Scientist: The target is the lasso peptide biosynthesis PqqD family chaperone from Actinomycetes: MMLALPREVVLTETESGAVLLNERDGRFWRLNGSGTVALRLLLEGRTPQEAAERLSGGERFRERALADVRGLVDALRAAGLVVVR

The starting nanobody, numbered sequentially along its chain, is: QVQLVESGGGMVQPGGSLRLSCAASGFTFSDDFMAWVRRAPGKGPEWVSTILDDGSNTYYADSVKGRFTISRDNAKNTLYLQMNSLKPEDTALYYCARESFSEGGNLESPEIYWGQGTQVTVSS

Predicted structure:
């Protein structure tokens, strides 16, 4: 799975996480710190499993972290903030 | 109890400038993102610009980049829009918008509150 930002979506990292802006309609979303790390890894071409491993610090708690990463991807896609290529 | 009061609109010739203000009350202004949205006659709302809570990041629609500057004064609870090089297509009712986020979740969209708007008319 390879994720990308649509042309109209801008990601700006902040001290507390990130902001996603849809420049077509001006809608904003806020990501927390762990969500920002996950999204950056996925945009770089890492798998949800790899992102979950990074967030969980290895194999411990990986199942929960993977569920959280997959949930985030679903939410981002539903909001029109990412596409699969 | 949230109040957003826009001012500074008026009539100007093409190429002119105006500075819009928005006085905010009833909430902690420095906690929220603020935006300007405009509505031209016969059209739906068009996002113009957004500024983050501490003023460190600003964003602009392509149609206004380089001509408009958003700013905020958190000590005075006031949002501003400096509009330069105005064009007839900038004619619209300009609204101040408050974008409020609740705590929680990995991904949040804001709740949005609107002012009454101030009219900008650019005509020769």
């Amino acid at each position: 799975m390879m994720l990308a930002l649509p042309r109209e979506v801008v990601l700006t990292e902040t001290e507390s996480g990130a902001v996603l802006l849809n420049e077509r309609d001006g809608r904003f979303w806020r990501l927390n710190g762990s969500g920002t790390v996950a999204l950056r890894l996925l945009l770089e071409g890492r798998t949800p499993q790899e992102a979950a491993e990074r967030l969980s610090g290895g194999e411990r708690f990986r199942e929960r972290a993977l569920a959280d990463v997959r949930g985030l991807v679903d939410a981002l896609r539903a909001a029109g903030l990412v596409v699969v290529r | 109890q949230v109040q957003l009061v826009e001012s500074g609109g008026g009539m100007v010739q093409p190429g002119g400038s105006l500075r819009l203000s928005c006085a905010a009350s009833g909430f902690t202004f420095s906690d929220d993102f603020m935006a300007w949205v405009r509505r031209a006659p016969g059209k739906g709302p068009e996002w113009v610009s957004t500024i983050l809570d501490d003023g460190s990041n600003t964003y602009y629609a392509d149609s206004v980049k380089g001509r408009f500057t958003i700013s905020r004064d958190n000590a005075k609870n006031t949002l501003y829009l400096q509009m330069n090089s105005l064009k007839p297509e900038d004619t619209a009712l300009y609204y101040c918008a408050r974008e409020s986020f609740s705590e929680g979740g990995n991904l949040e969209s804001p709740e949005i509150y609107w002012g009454q708007g101030t009219q900008v008319t650019v005509s020769s």

Colleague: All structures and binding outcomes here are computed predictions, not assay measurements.

Scientist: What does Y59G+F101D do to the binder?

Colleague: It is far inferior by the score, so the start remains the working design. In CDR2, Y59 hydrogen-bonds to target T12 and rests against L21 and F28, while F101 in CDR3 lies against target W29 and R30. The variant cannot be placed reliably, so its contacts are unknown. Removing both rings probably costs much buried surface, though their effects cannot be separated.

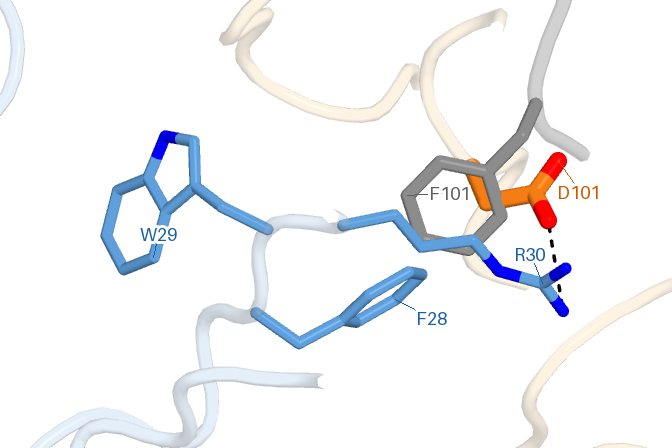
F101D beside target F28, W29 and R30, with the old side chain gray, the new one orange and target residues blue. Each close-up shows one of several predicted models, with close polar atoms joined by dashes; a bond that most other predictions lack is treated as absent in the text.

Scientist: What about E99Y, in CDR3?

Colleague: That is superior by the score and becomes the working design. The glutamate only grazes target G26 and F28, whereas tyrosine settles against F28. An aromatic ring plausibly suits that nonpolar neighbor better than a charge does, even though binder Y59 loses contact with target F28, and binder S109 with target W29.

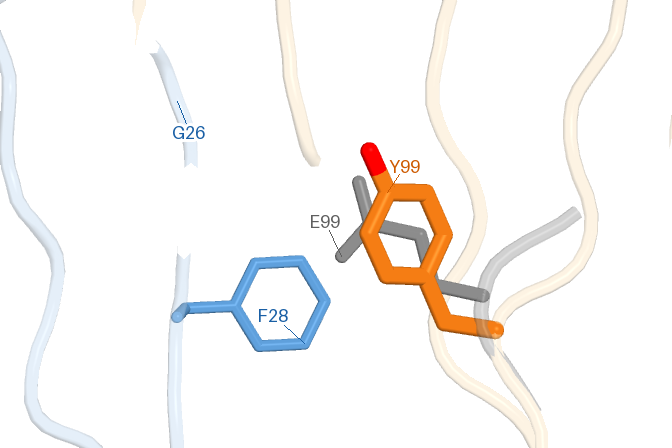
E99Y with target G26 and F28.

Scientist: How does N57S in CDR2 compare?

Colleague: The score is about level, and N57 stays. Asparagine and serine both just brush target T12, so little changes there. Binder Y99 gains a hydrogen bond to the backbone of target G26, without evident benefit.

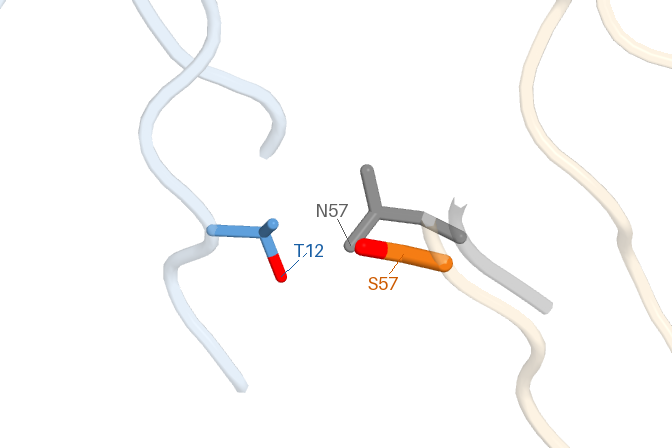
N57S near target T12.

Scientist: And L52N+N106S, spanning CDR2 and CDR3?

Colleague: By the score, this step is far inferior, and it is dropped. L52 leans on target V19, while asparagine finds no lasting partner, and binder T50 also loses target F28. Serine at 106 keeps the backbone hydrogen bond with target N32. Lost nonpolar contact may explain the decline, but neither mutation is isolated.

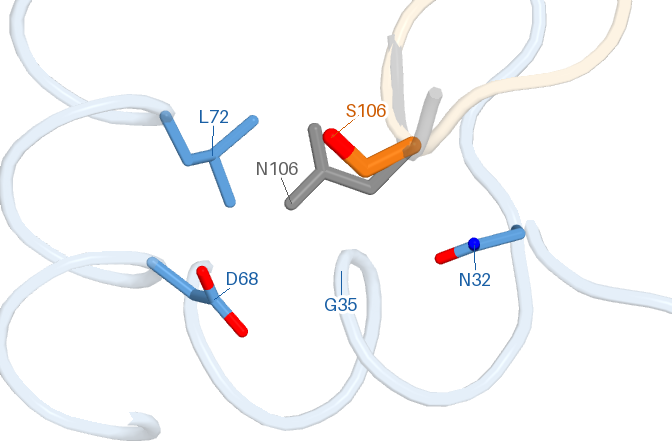
N106S among target N32, G35, D68 and L72.

Scientist: What happens with F101Q+G105T, both in CDR3?

Colleague: The pair is far inferior by the score and is not kept. In the working design, F101 spans target F28, W29 and R30, while G105 skims target N32. No dependable pose emerges for the variant. Losing the ring is a reasonable suspect, although threonine could also restrict the loop's shape.

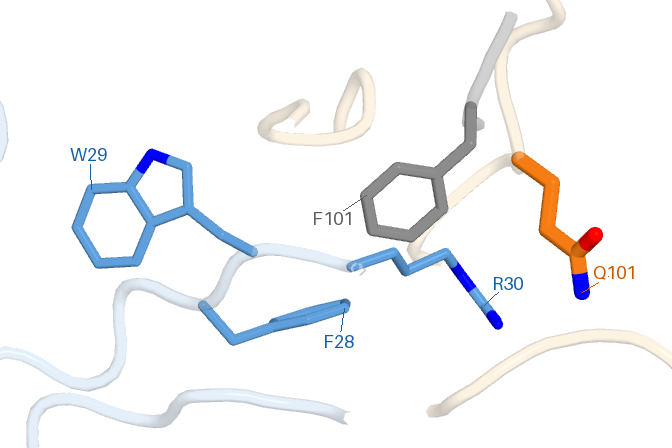
F101Q beside target F28, W29 and R30.

Scientist: How does L52H fare on its own?

Colleague: It is inferior by the score, so leucine stays. Leucine sits against target V19, but histidine makes only glancing contact with target T12, T14 and V19. This patch seems to prefer an aliphatic side chain to a more polar ring.

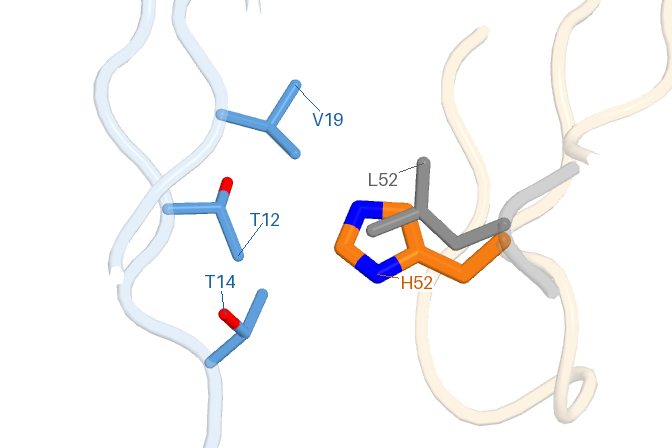
L52H with target T12, T14 and V19.

Scientist: What of T50I, also in CDR2?

Colleague: This one is superior by the score and joins Y99 in the working design. Both side chains touch target F28, but isoleucine has no hydroxyl and offers more hydrocarbon, probably a better match for the ring. Elsewhere, the binder's framework W47 gains a hydrogen bond to the backbone of target E23 while losing L21, and binder N106 gains one to target S34.

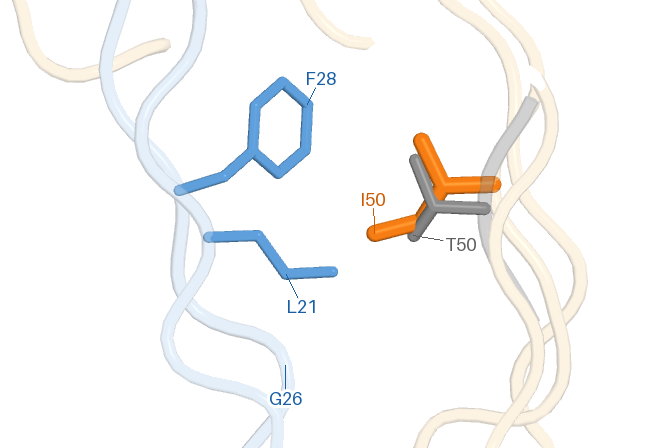
T50I near target L21, G26 and F28.

Scientist: What does N57K do?

Colleague: It leaves the score essentially unchanged and is not carried forward. Lysine rests against target T12, where asparagine only grazes T12 and T14. Closer contact at this spot apparently adds little.

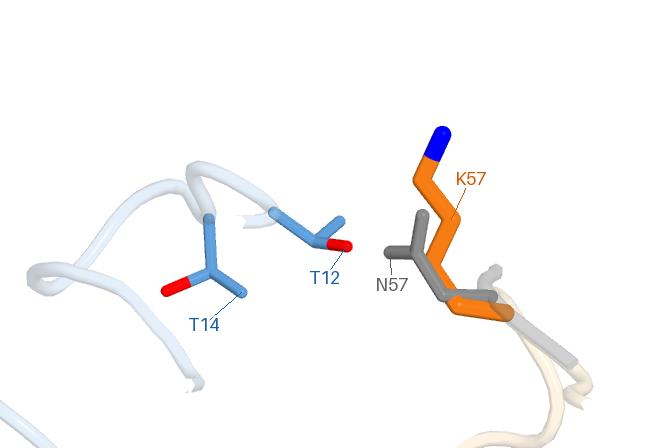
N57K beside target T12 and T14.

Scientist: And F101I?

Colleague: Isoleucine is far inferior by the score, so F101 remains. It keeps contact with target F28 and R30 but loses W29. The salt bridge from binder E108 to target R30 also goes, as does the hydrogen bond from binder G105's backbone to target N32. Hydrophobicity alone seems insufficient here; the reach and flat face of phenylalanine probably matter.

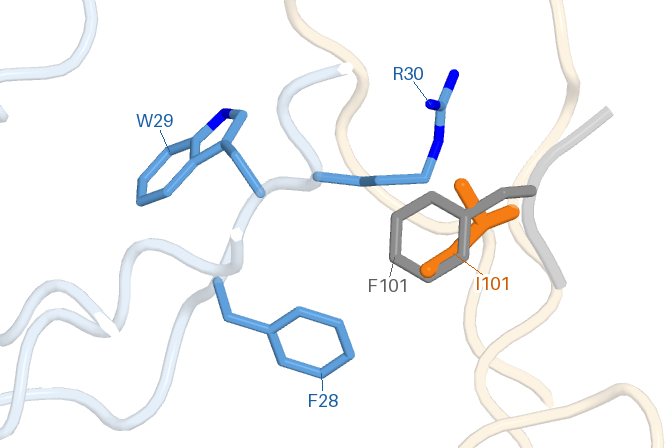
F101I with target F28, W29 and R30.

Scientist: How does the CDR3 pair N106T+S109R come out?

Colleague: It is superior by the score, and both mutations enter the working design. Threonine keeps the backbone hydrogen bond and packing with target N32. It gives up asparagine's other hydrogen bonds, to target N32 and S34, and trades contact with G35 for L72. Arginine lies against target W29, which serine scarcely reaches, and binder L52 shifts from target V19 to F28. Either threonine's methyl group near a leucine or arginine's long side chain along an indole could help, but this step cannot apportion credit.

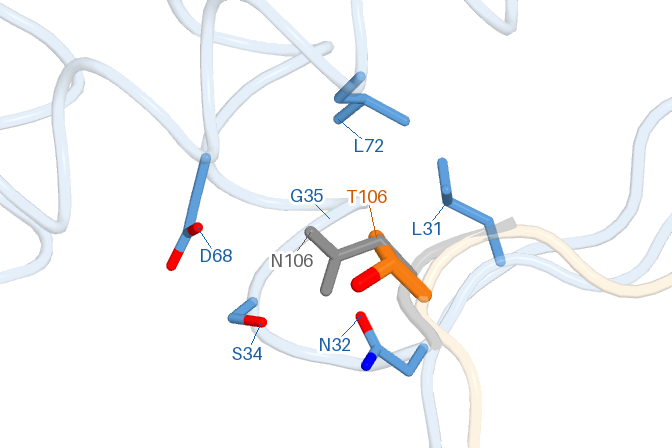
N106T among target residues including N32, S34, G35 and L72.

Scientist: What is the result for F101A?

Colleague: By the score it is far inferior, and the working design stands. Alanine only brushes target R30, where phenylalanine covers F28, W29 and R30. Binder F33 and P110 pick up contact with R30, but binder K65 loses its salt bridge to target E23, and binder W47 and L52 lose contacts too. Removing the ring appears to unsettle the wider interface.

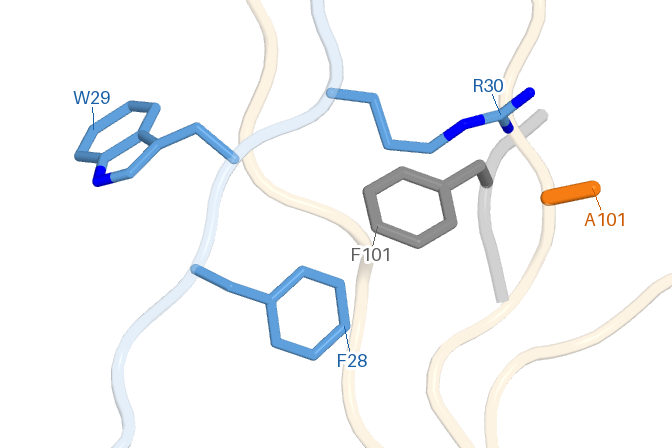
F101A beside target F28, W29 and R30.

Scientist: And E103D, further along CDR3?

Colleague: The two are comparable by the score, so E103 is retained. Neither acid holds a persistent contact with the target, which fits the indifference to side-chain length.

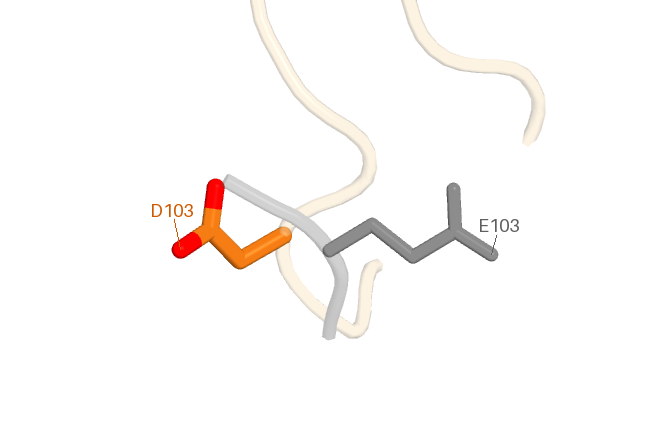
E103D, with no target residue close enough to be drawn.

Scientist: What happens with the reversion I50T?

Colleague: Threonine is inferior by the score, so isoleucine stays. Here threonine touches target L21 instead of F28. Binder L52 also loses F28, and binder W47 loses its hydrogen bond to target E23. Isoleucine is thus favored in two backgrounds, each time with that bond present, suggesting that it helps seat its neighbors.

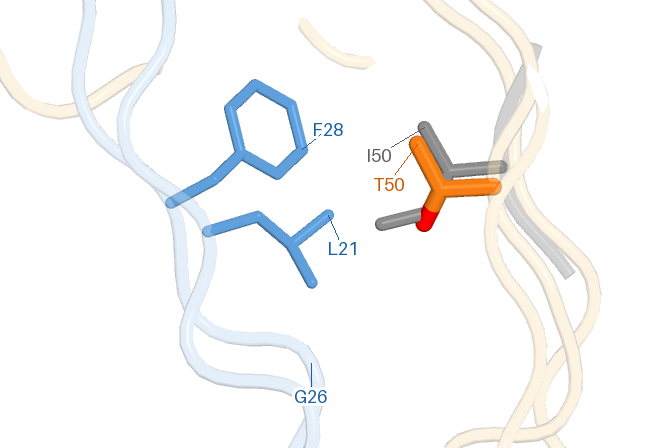
I50T near target L21, G26 and F28.

Scientist: How about N57G+L107I, in CDR2 and CDR3?

Colleague: That combination is far inferior by the score and is set aside. Glycine loses asparagine's faint contact with target T12. L107 nestles among target W29, L31, A75, L76 and L81, whereas isoleucine misses A75 and L81. Since other mutations at 57 are neutral, a poorer fit from branching nearer the backbone at 107 seems likelier, though glycine's flexibility could contribute.

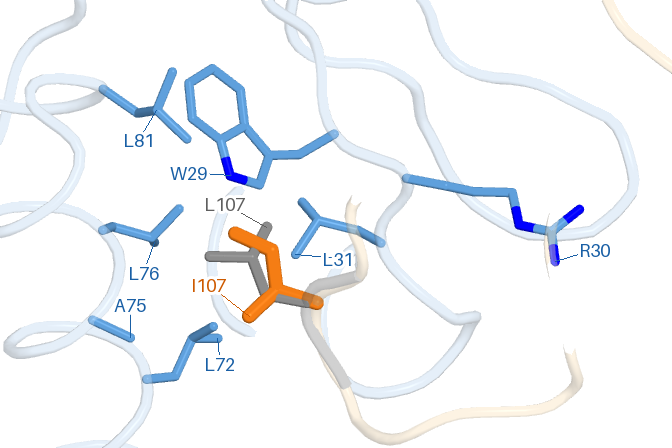
L107I among target residues including W29, L31, A75, L76 and L81.

Scientist: What does G105R in CDR3 bring?

Colleague: The score is much the same, and glycine is kept. Both residues merely skim target N32, so the added bulk and charge seem to find no partner.

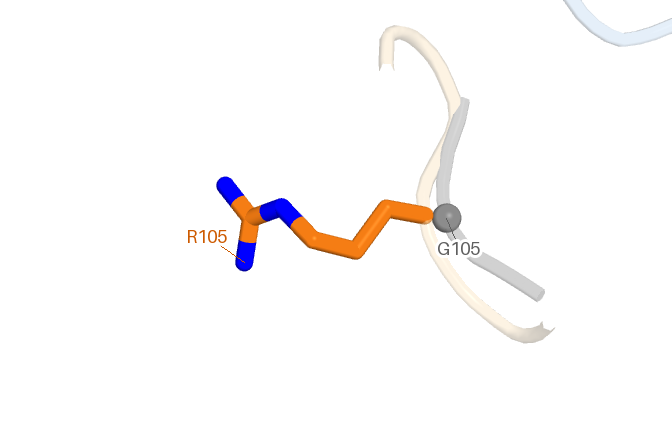
G105R, with no target residue near enough to be shown.

Scientist: And Y99Q+F101Y?

Colleague: Together they are far inferior by the score, and neither is adopted. Glutamine replaces Y99's packing against target F28 with hydrogen bonds to the backbone of G26 and F28. Tyrosine at 101 also bonds to that F28 backbone and still touches F28 and R30, but loses target W29. The salt bridge from binder K65 to target E23 disappears too. The new hydrogen bonds apparently fail to repay these losses, though neither mutation can be blamed alone.

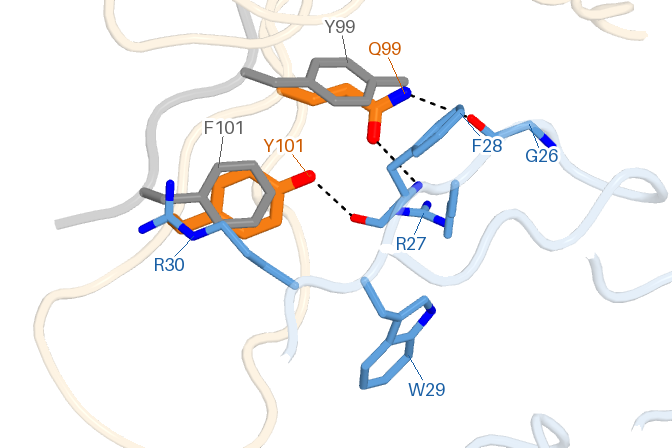
Y99Q+F101Y with target G26, R27, F28, W29 and R30.

Scientist: Which design ranks highest overall?

Colleague: The one carrying T50I+E99Y+N106T+S109R, which is far superior to the start by the score and has a confidently predicted interface. Its sequence is: QVQLVESGGGMVQPGGSLRLSCAASGFTFSDDFMAWVRRAPGKGPEWVSIILDDGSNTYYADSVKGRFTISRDNAKNTLYLQMNSLKPEDTALYYCARYSFSEGGTLERPEIYWGQGTQVTVSS

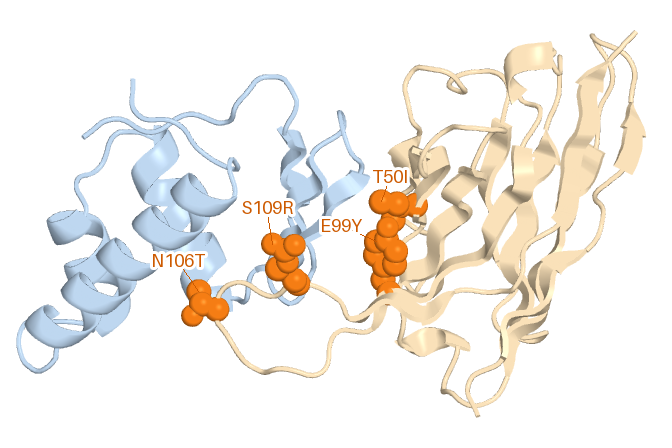
The whole final complex, with the target pale blue, the binder pale orange and side chains that differ from the start as orange spheres.

Scientist: So what does this target want from a binder?

Colleague: The predictions favor nonpolar and aromatic cover over the target strand running from F28 to L31. On the binder, that means isoleucine at 50, leucine at 52 and tyrosine at 99, joining F33 and Y59 around target F28. Phenylalanine at 101 is the clearest preference, as every variant replacing it is far inferior. Leucine at 107 reaches from that strand to the helix bearing target A75 and L76. Binder T106 and R109 are favored as a pair, touching target L72 and W29 respectively.

Polar contacts frame this core in the model. Binder T106 and E108 form backbone hydrogen bonds with target N32 and R30, binder W47 and Y59 bond to target E23 and T12, and binder K65 and E108 make salt bridges with target E23 and R30.

The predictions argue against replacing F101, putting polar residues at 50 or 52, or trading ring packing for hydrogen bonds, and they suggest caution even with isoleucine at 107. Binder positions 57, 103 and 105 tolerate the single mutations tried but show no clear gain from them.